# Fitting a minibinder to a helical face of lysozyme

A tryptophan marks this site on an Enterobacteriaceae lysozyme. Its broad indole ring offers a surface to pack against, and its backbone offers a hydrogen bond. Beside it, a phenylalanine leads into a largely hydrophobic face built from helices.

Target sequence: MPHISSRFSSACIAFIKQWQGLSLEKYRDRQGNWVIGYGHMLTPDETLTFITPDQAEAFLLDDLNSCDILLQNCLPELNDRFQRETLIALMFSIGHQRFLSLINTGDISQPEISGLRI

Starting binder, 77 residues: GFVITSEIEQIGEKNLRLTVILRDKKTGRVKAYLEVSQDGGTVALAKDITPKERRAFIEYLIRMFAIPMAEWLELNQ

The predicted pose of the binder on its target:
Amino acid sequence: MPHISSRFSSACIAFIKQWQGLSLEKYRDRQGNWVIGYGHMLTPDETLTFITPDQAEAFLLDDLNSCDILLQNCLPELNDRFQRETLIALMFSIGHQRFLSLINTGDISQPEISGLRI
Amino acid sequence: GFVITSEIEQIGEKNLRLTVILRDKKTGRVKAYLEVSQDGGTVALAKDITPKERRAFIEYLIRMFAIPMAEWLELNQ
Repeated sequence: MPHISSRFSSACIAFIKQWQGLSLEKYRDRQGNWVIGYGHMLTPDETLTFITPDQAEAFLLDDLNSCDILLQNCLPELNDRFQRETLIALMFSIGHQRFLSLINTGDISQPEISGLRI
Repeated sequence: GFVITSEIEQIGEKNLRLTVILRDKKTGRVKAYLEVSQDGGTVALAKDITPKERRAFIEYLIRMFAIPMAEWLELNQ
């Protein structure tokens, strides 16, 4: 989607691609999750074994959009593009759950999650 | 107050690890910890961390994580 890529600098996208690496075949990460493309975690319902480079790009853009939505919900007052992109790259690096524990403010509205029953 | 320190360490040929620690200035107790590398990362926060300490930690992380991002891009150009 052209407008999604215009929301992210080429440097941010390049960093995430290099950090995650590219796999056109699914593999298991260290936690036993199925992963494909640029670090895209497959759900149990996804039966993909191989993808094309275009599909890897599409997964990356979808994942970036999901990170941006999460960041907007958690830190709506953060408007600086560089700061937002740095946190999105950090979110890719440590995962959504650890990122949420870091900012905590979003978890206050969800007591079940903040209670760490999960 | 508190003090925030960080370290960037090379842990592989093209893998850097950033560690950031927030400590209580008087006791030295760790109240926030983040570690991130190409292999993933971890976060630990003390239950008594204050909103001011948390905000300072996040602002520090923004500045410090940008450094390994830039260094990584230089190594892979």

That tryptophan is the target's W19, and the phenylalanine is its F15. The binder lays its helix across this face, with M69 and W72 among the residues meeting target F15, while its strands reach target L90, I94, R98 and L102.

All structures here are predictions, and designs are ranked by a computational score, not by experiment. A script chose each edit and applied it to the best design so far. Headings name binder positions. Close-ups show the old side chain in gray, the new one in orange and target residues in blue.

## Trial 1: M69V

M69, in the binder's helix, packs against target F15, T86 and A89. Valine keeps only the contact with F15. Elsewhere, binder W72 picks up target A14, while binder V36, L73 and N76 each lose a contact. The design ranked far worse. Valine is hydrophobic but short and branched next to the backbone, so it probably cannot span two target helices as methionine does.

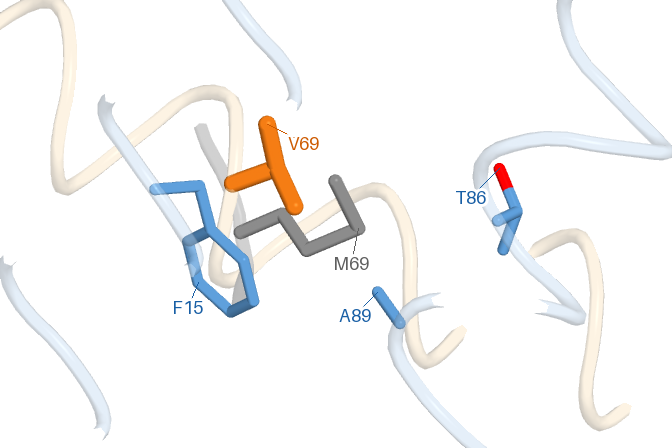
Binder M69V with target F15, T86 and A89. Each close-up shows one of several predicted models, with close polar atoms joined by dashes; the text follows the consensus of the predictions, so the two can differ.

## Trial 2: Q38T

Q38 lies in a binder loop and rests against target W19. Threonine still packs there, but the pose shifts, and binder V36, L73 and N76 lose target L90, F15 and Q18, respectively. This variant ranked worse. A shorter, branched side chain may meet the indole only at some cost to the fit elsewhere.

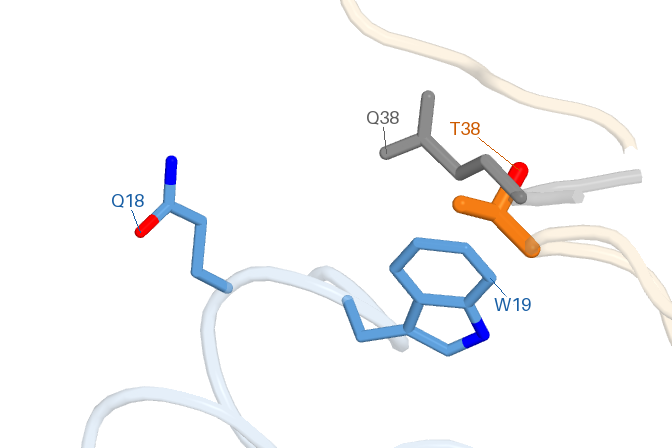
Binder Q38T with target Q18 and W19.

## Trial 3: M69Y

Tyrosine replaces the binder methionine that bridges target F15, T86 and A89. The ring touches target A11, C12, F15 and F82, and the surrounding contacts change as they did with valine. The design ranked far worse. The rigid ring seems unable to follow methionine's path toward target T86 and A89, and its new neighbors apparently do not compensate.

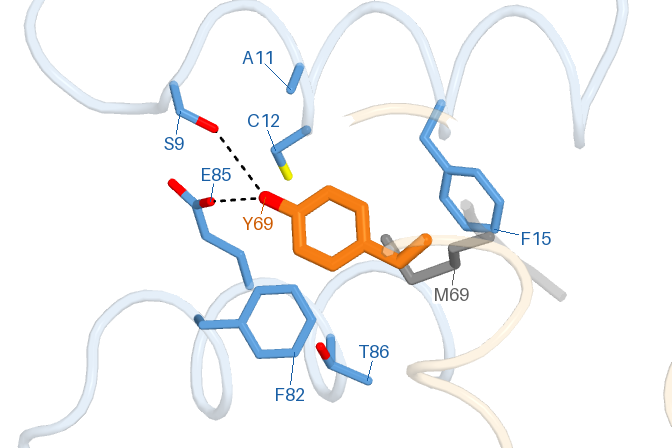
Binder M69Y with target S9, A11, C12, F15, F82, E85 and T86.

## Trial 4: N76Y

N76, near the end of the binder's helix, packs on target Q18. Tyrosine barely grazes that glutamine, and the binder moves on the target. The edit ranked worse. A small amide may simply fit this polar edge more easily than a bulky ring that finds little to lie against.

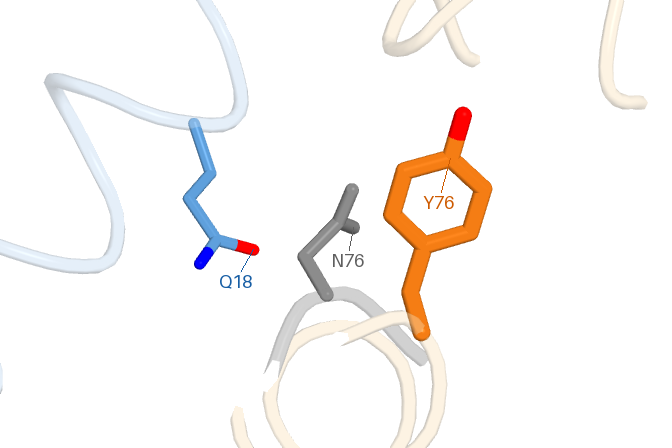
Binder N76Y with target Q18.

## Trial 5: R54T

At the other end of the helix, binder R54 hydrogen-bonds to the backbone of target S101 and L102 and packs against target N104. Threonine only brushes target L102 and T105. It ranked worse. The end of a helix exposes backbone carbonyls that suit arginine's long reach and multiple donors, and threonine is probably too short to serve them.

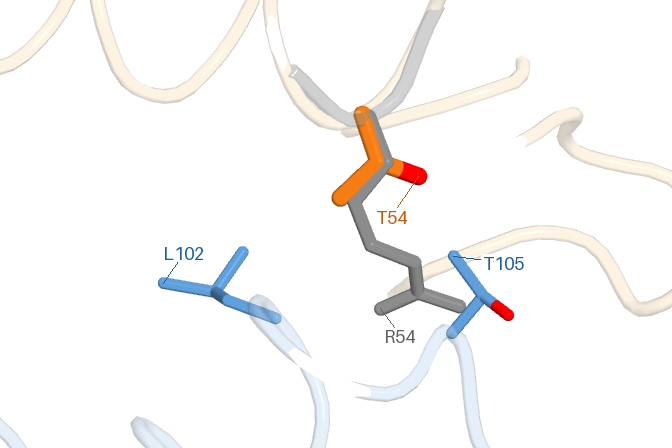
Binder R54T with target L102 and T105, the old binder laid onto the new pose.

## Trial 6: M69L

Binder M69, with its contacts to target F15, T86 and A89, becomes leucine. No confident pose emerged, so no new contacts can be described. The design ranked far worse. Leucine resembles methionine in size and hydrophobicity, which suggests that the slim, flexible shape of the original side chain matters here.

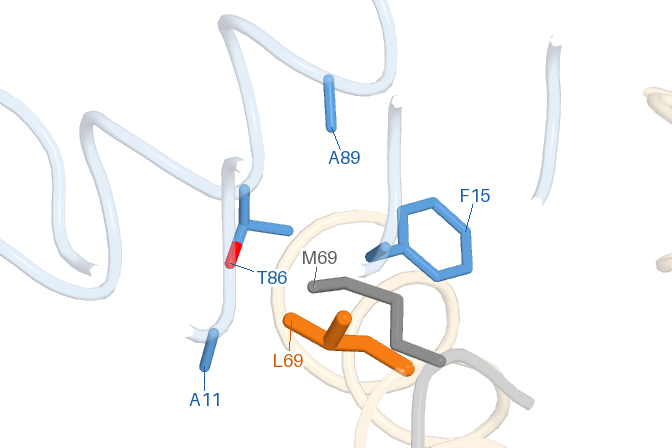
Binder M69L with target A11, F15, T86 and A89.

## Trial 7: Q38N

The binder's loop glutamine, packed on target W19, is shortened by one methylene. Asparagine retains the packing and adds a hydrogen bond to that tryptophan's backbone. Binder L16 and F65 also reach the tryptophan, while binder N76 leaves target Q18. The variant ranked worse. The contacts, which look richer on balance, do not explain this.

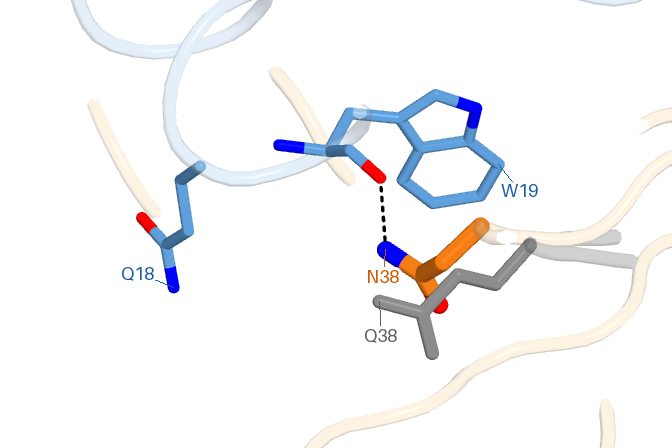
Binder Q38N with target Q18 and W19.

## Trial 8: M69T

Threonine takes the place of binder M69, which lies against target F15, T86 and A89. The prediction gave no confident pose, and the design ranked far worse. Threonine has valine's short, branched shape with a hydroxyl that is costly to bury. Taken together, the substitutions here point to a need for a long, unbranched, nonpolar chain.

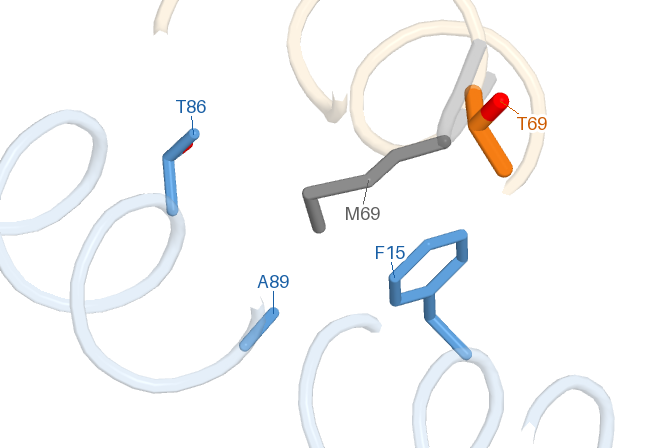
Binder M69T with target F15, T86 and A89.

## Trial 9: A66H

A66, in the binder's helix, sets its methyl group against target F82. With histidine there, the binder had no confident pose and ranked far worse. A rigid, polar ring may be hard to accommodate beside the phenylalanine, although without a reliable pose this remains a conjecture.

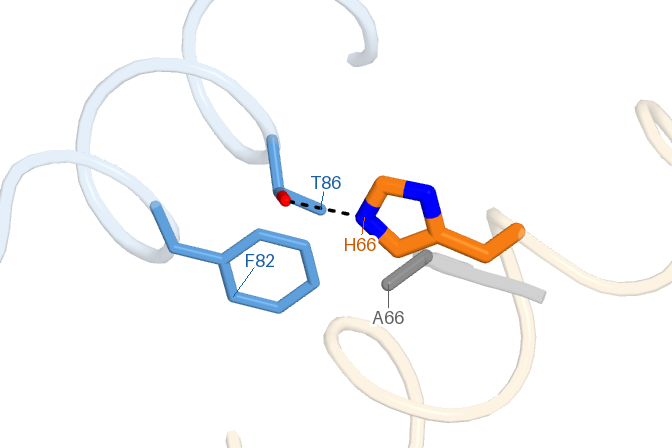
Binder A66H with target F82 and T86.

## Trial 10: G41A

G41, in the binder's fourth strand, makes a backbone hydrogen bond to target R98. Alanine preserves it and adds packing on target I94, while binder L34 and V36 lose touch with target L90. The design ranked better and became the running best. The methyl probably fills a small hydrophobic space, and it may also steady the strand by restricting backbone motion.

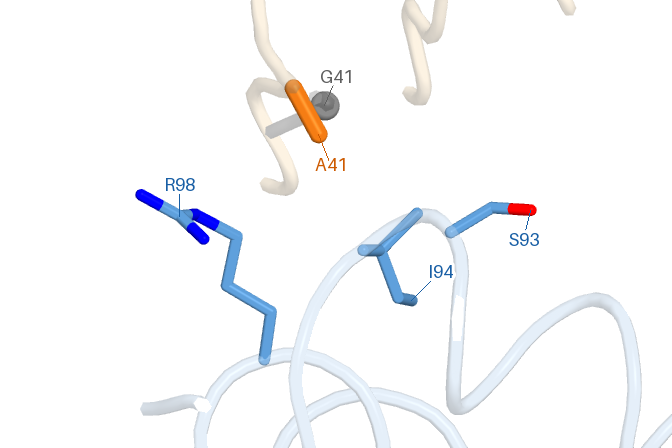
Binder G41A with target S93, I94 and R98.

## Trial 11: A56G

A56 sits in the binder's helix with no steady target contact. Glycine has none either, but binder A41 now packs on target R98 and binder L61 on target L90, while binder F65 loses target F15. This ranked better and took the lead. Glycine usually destabilizes helices, and no direct contact explains the result, though a slight adjustment in packing may contribute.

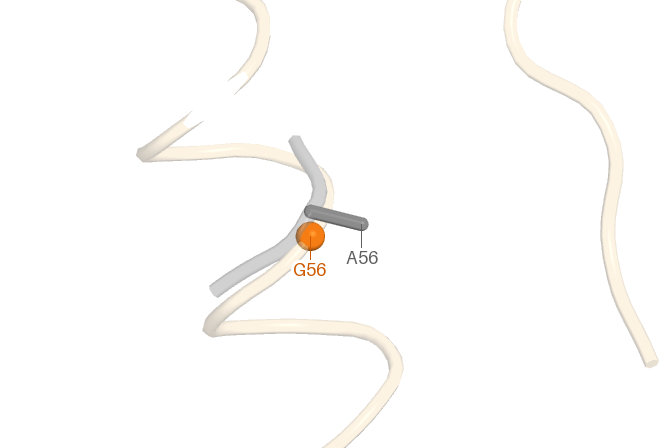
Binder A56G, with no target residue close enough to draw.

## Trial 12: I49L

I49 occupies a binder loop and makes no lasting contact with the target. Nor does leucine. Binder F65 regains target F15, but binder A41 stops packing on target R98, and binder L73 loses a contact it had acquired with target Q18. The edit ranked worse. The cause is unclear, though altered branching could disturb the binder's own packing.

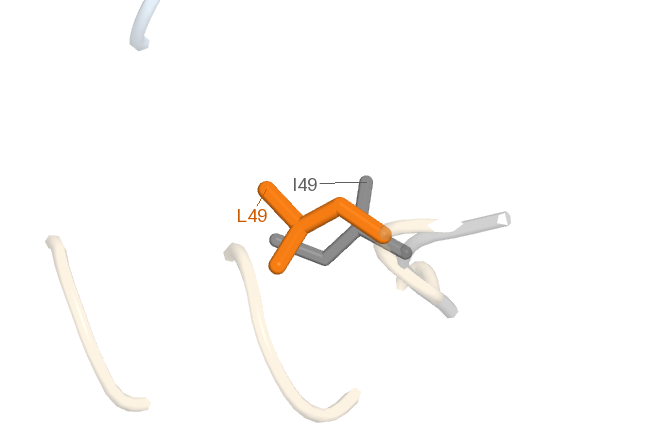
Binder I49L, with no target residue close enough to draw.

## Trial 13: W72N

W72, in the binder's helix, covers target F15, Q18 and W19. Asparagine reaches only F15, and the pose shifts. Contacts appear with target R30, S93 and I94, but binder M69 loses target A89, and binder L73 loses target F15 and Q18. The design ranked far worse. A small amide probably cannot cover this aromatic patch, leaving the neighboring helix turns poorly seated.

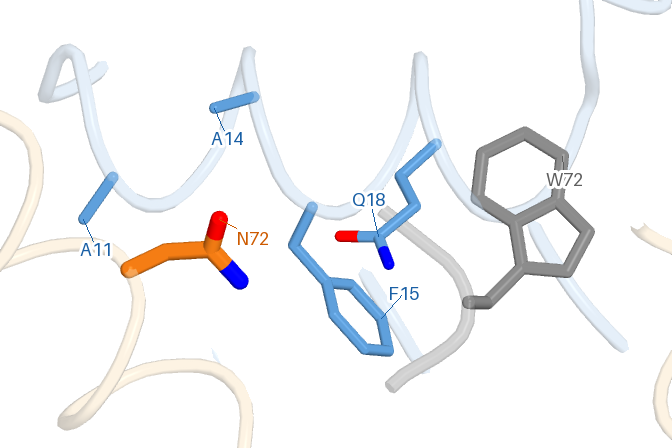
Binder W72N with target A11, A14, F15 and Q18, the old binder laid onto the new pose.

## Trial 14: P68F

P68 lies within the binder's helix and has no steady target contact. Phenylalanine packs on target W19. Binder I62 gains target T86, and binder F65 gains target F15 and S93, while some packing on target Q18 and R98 disappears. The design ranked better and became the new best. Aromatic packing on the indole is a plausible reason, as is removing a proline from a helix, and this edit cannot separate the two.

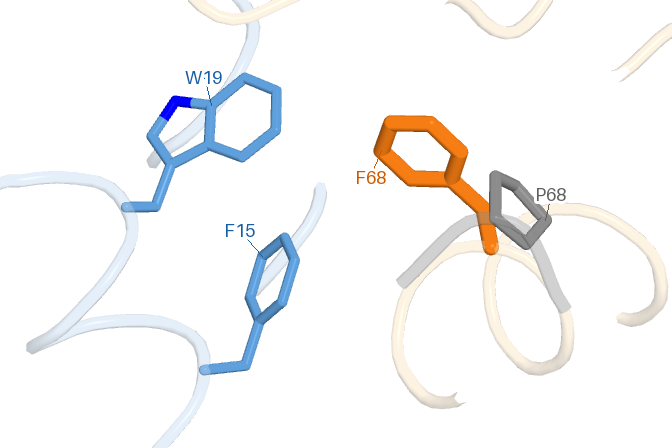
Binder P68F with target F15 and W19.

## Trial 15: A66M

Binder A66 touches only target F82. Methionine extends the contact to target Q83 and T86. Binder D39 gains a backbone hydrogen bond to target R30, and binder F65 loses target S93. The design ranked about the same, leaving the best unchanged. A flexible chain can evidently fit, so histidine's problem may have been shape or polarity, although it was tried on an earlier design.

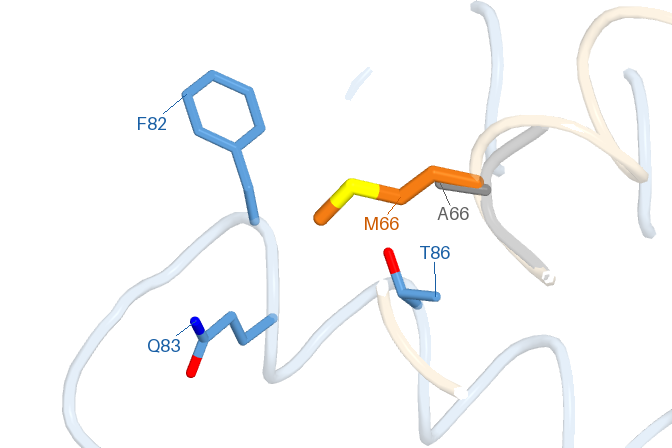
Binder A66M with target F82, Q83 and T86.

## Trial 16: W72F

Binder W72 now packs on target F15 and W19. Phenylalanine holds both and adds target Q18, while binder L34 meets target L102 and binder N76 meets target Q18. The ranking was about the same, and tryptophan stayed. Set beside the asparagine result, this suggests that an aromatic surface matters here and that a single ring supplies enough.

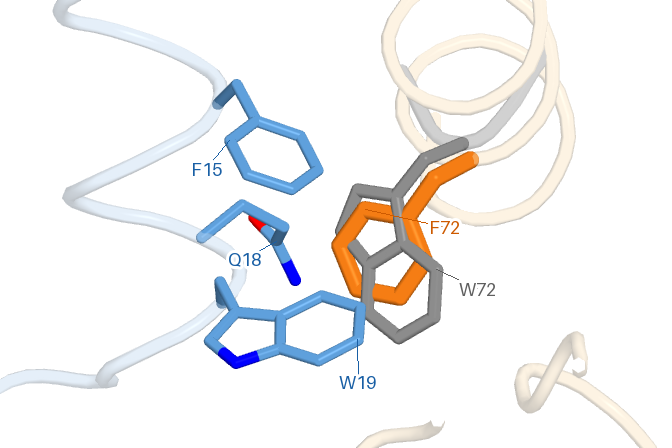
Binder W72F with target F15, Q18 and W19.

## Trial 17: Q38S

In the running best, binder Q38 both packs on target W19 and hydrogen-bonds to its backbone. Serine barely touches it, while binder D39 gains a backbone hydrogen bond to target R30 and binder A41 packs on target R98. The variant ranked about the same and did not replace the best. Those gains may offset the loss, or binder F68 may now cover the tryptophan well enough.

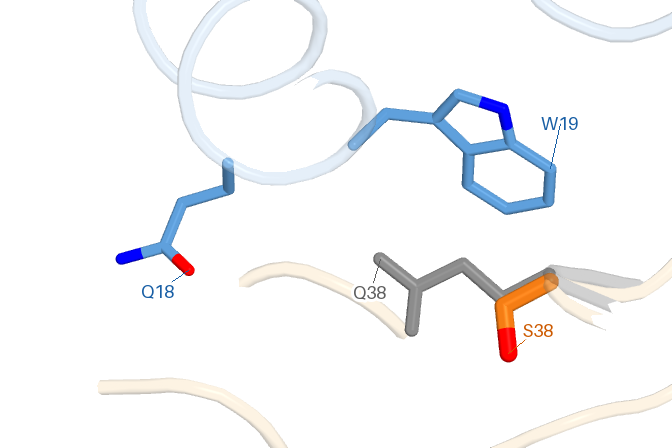
Binder Q38S with target Q18 and W19.

## The resulting design

The overall best carries G41A, A56G and P68F. It ranked far better than the start, and its predicted interface is confident.

Final sequence: GFVITSEIEQIGEKNLRLTVILRDKKTGRVKAYLEVSQDGATVALAKDITPKERRGFIEYLIRMFAIFMAEWLELNQ

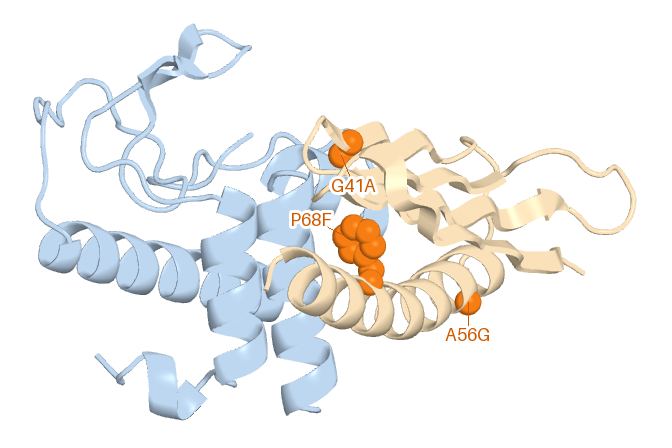
The whole final complex, with the target pale blue, the binder pale orange and the side chains that differ from the start as orange spheres.

## What this target wants from a binder

The predictions favor aromatic cover around target F15 and W19, supplied by phenylalanine at binder position 68 and tryptophan or phenylalanine at 72. Between them, binder position 69 calls for methionine, whose flexible chain reaches target C12, F15, T86 and A89. Binder F57, I58, L61, I62, F65 and L73 complete the hydrophobic face of the helix, though none was varied.

Toward the edges, the rankings favor arginine at binder position 54 for hydrogen bonds to the target backbone, and alanine over glycine at 41, beside target I94. No replacement outranked binder Q38, although serine matched it in a later design. Binder position 66 accepts alanine or methionine, and glycine is favored at 56 for reasons the contacts leave open.

The binder changes to avoid are branched or aromatic side chains at 69, a small amide at 72, histidine at 66, a short side chain at 54 and tyrosine at 76. Extra contacts alone did not reliably raise the rank, so each edit is best judged by how the whole interface settles around it.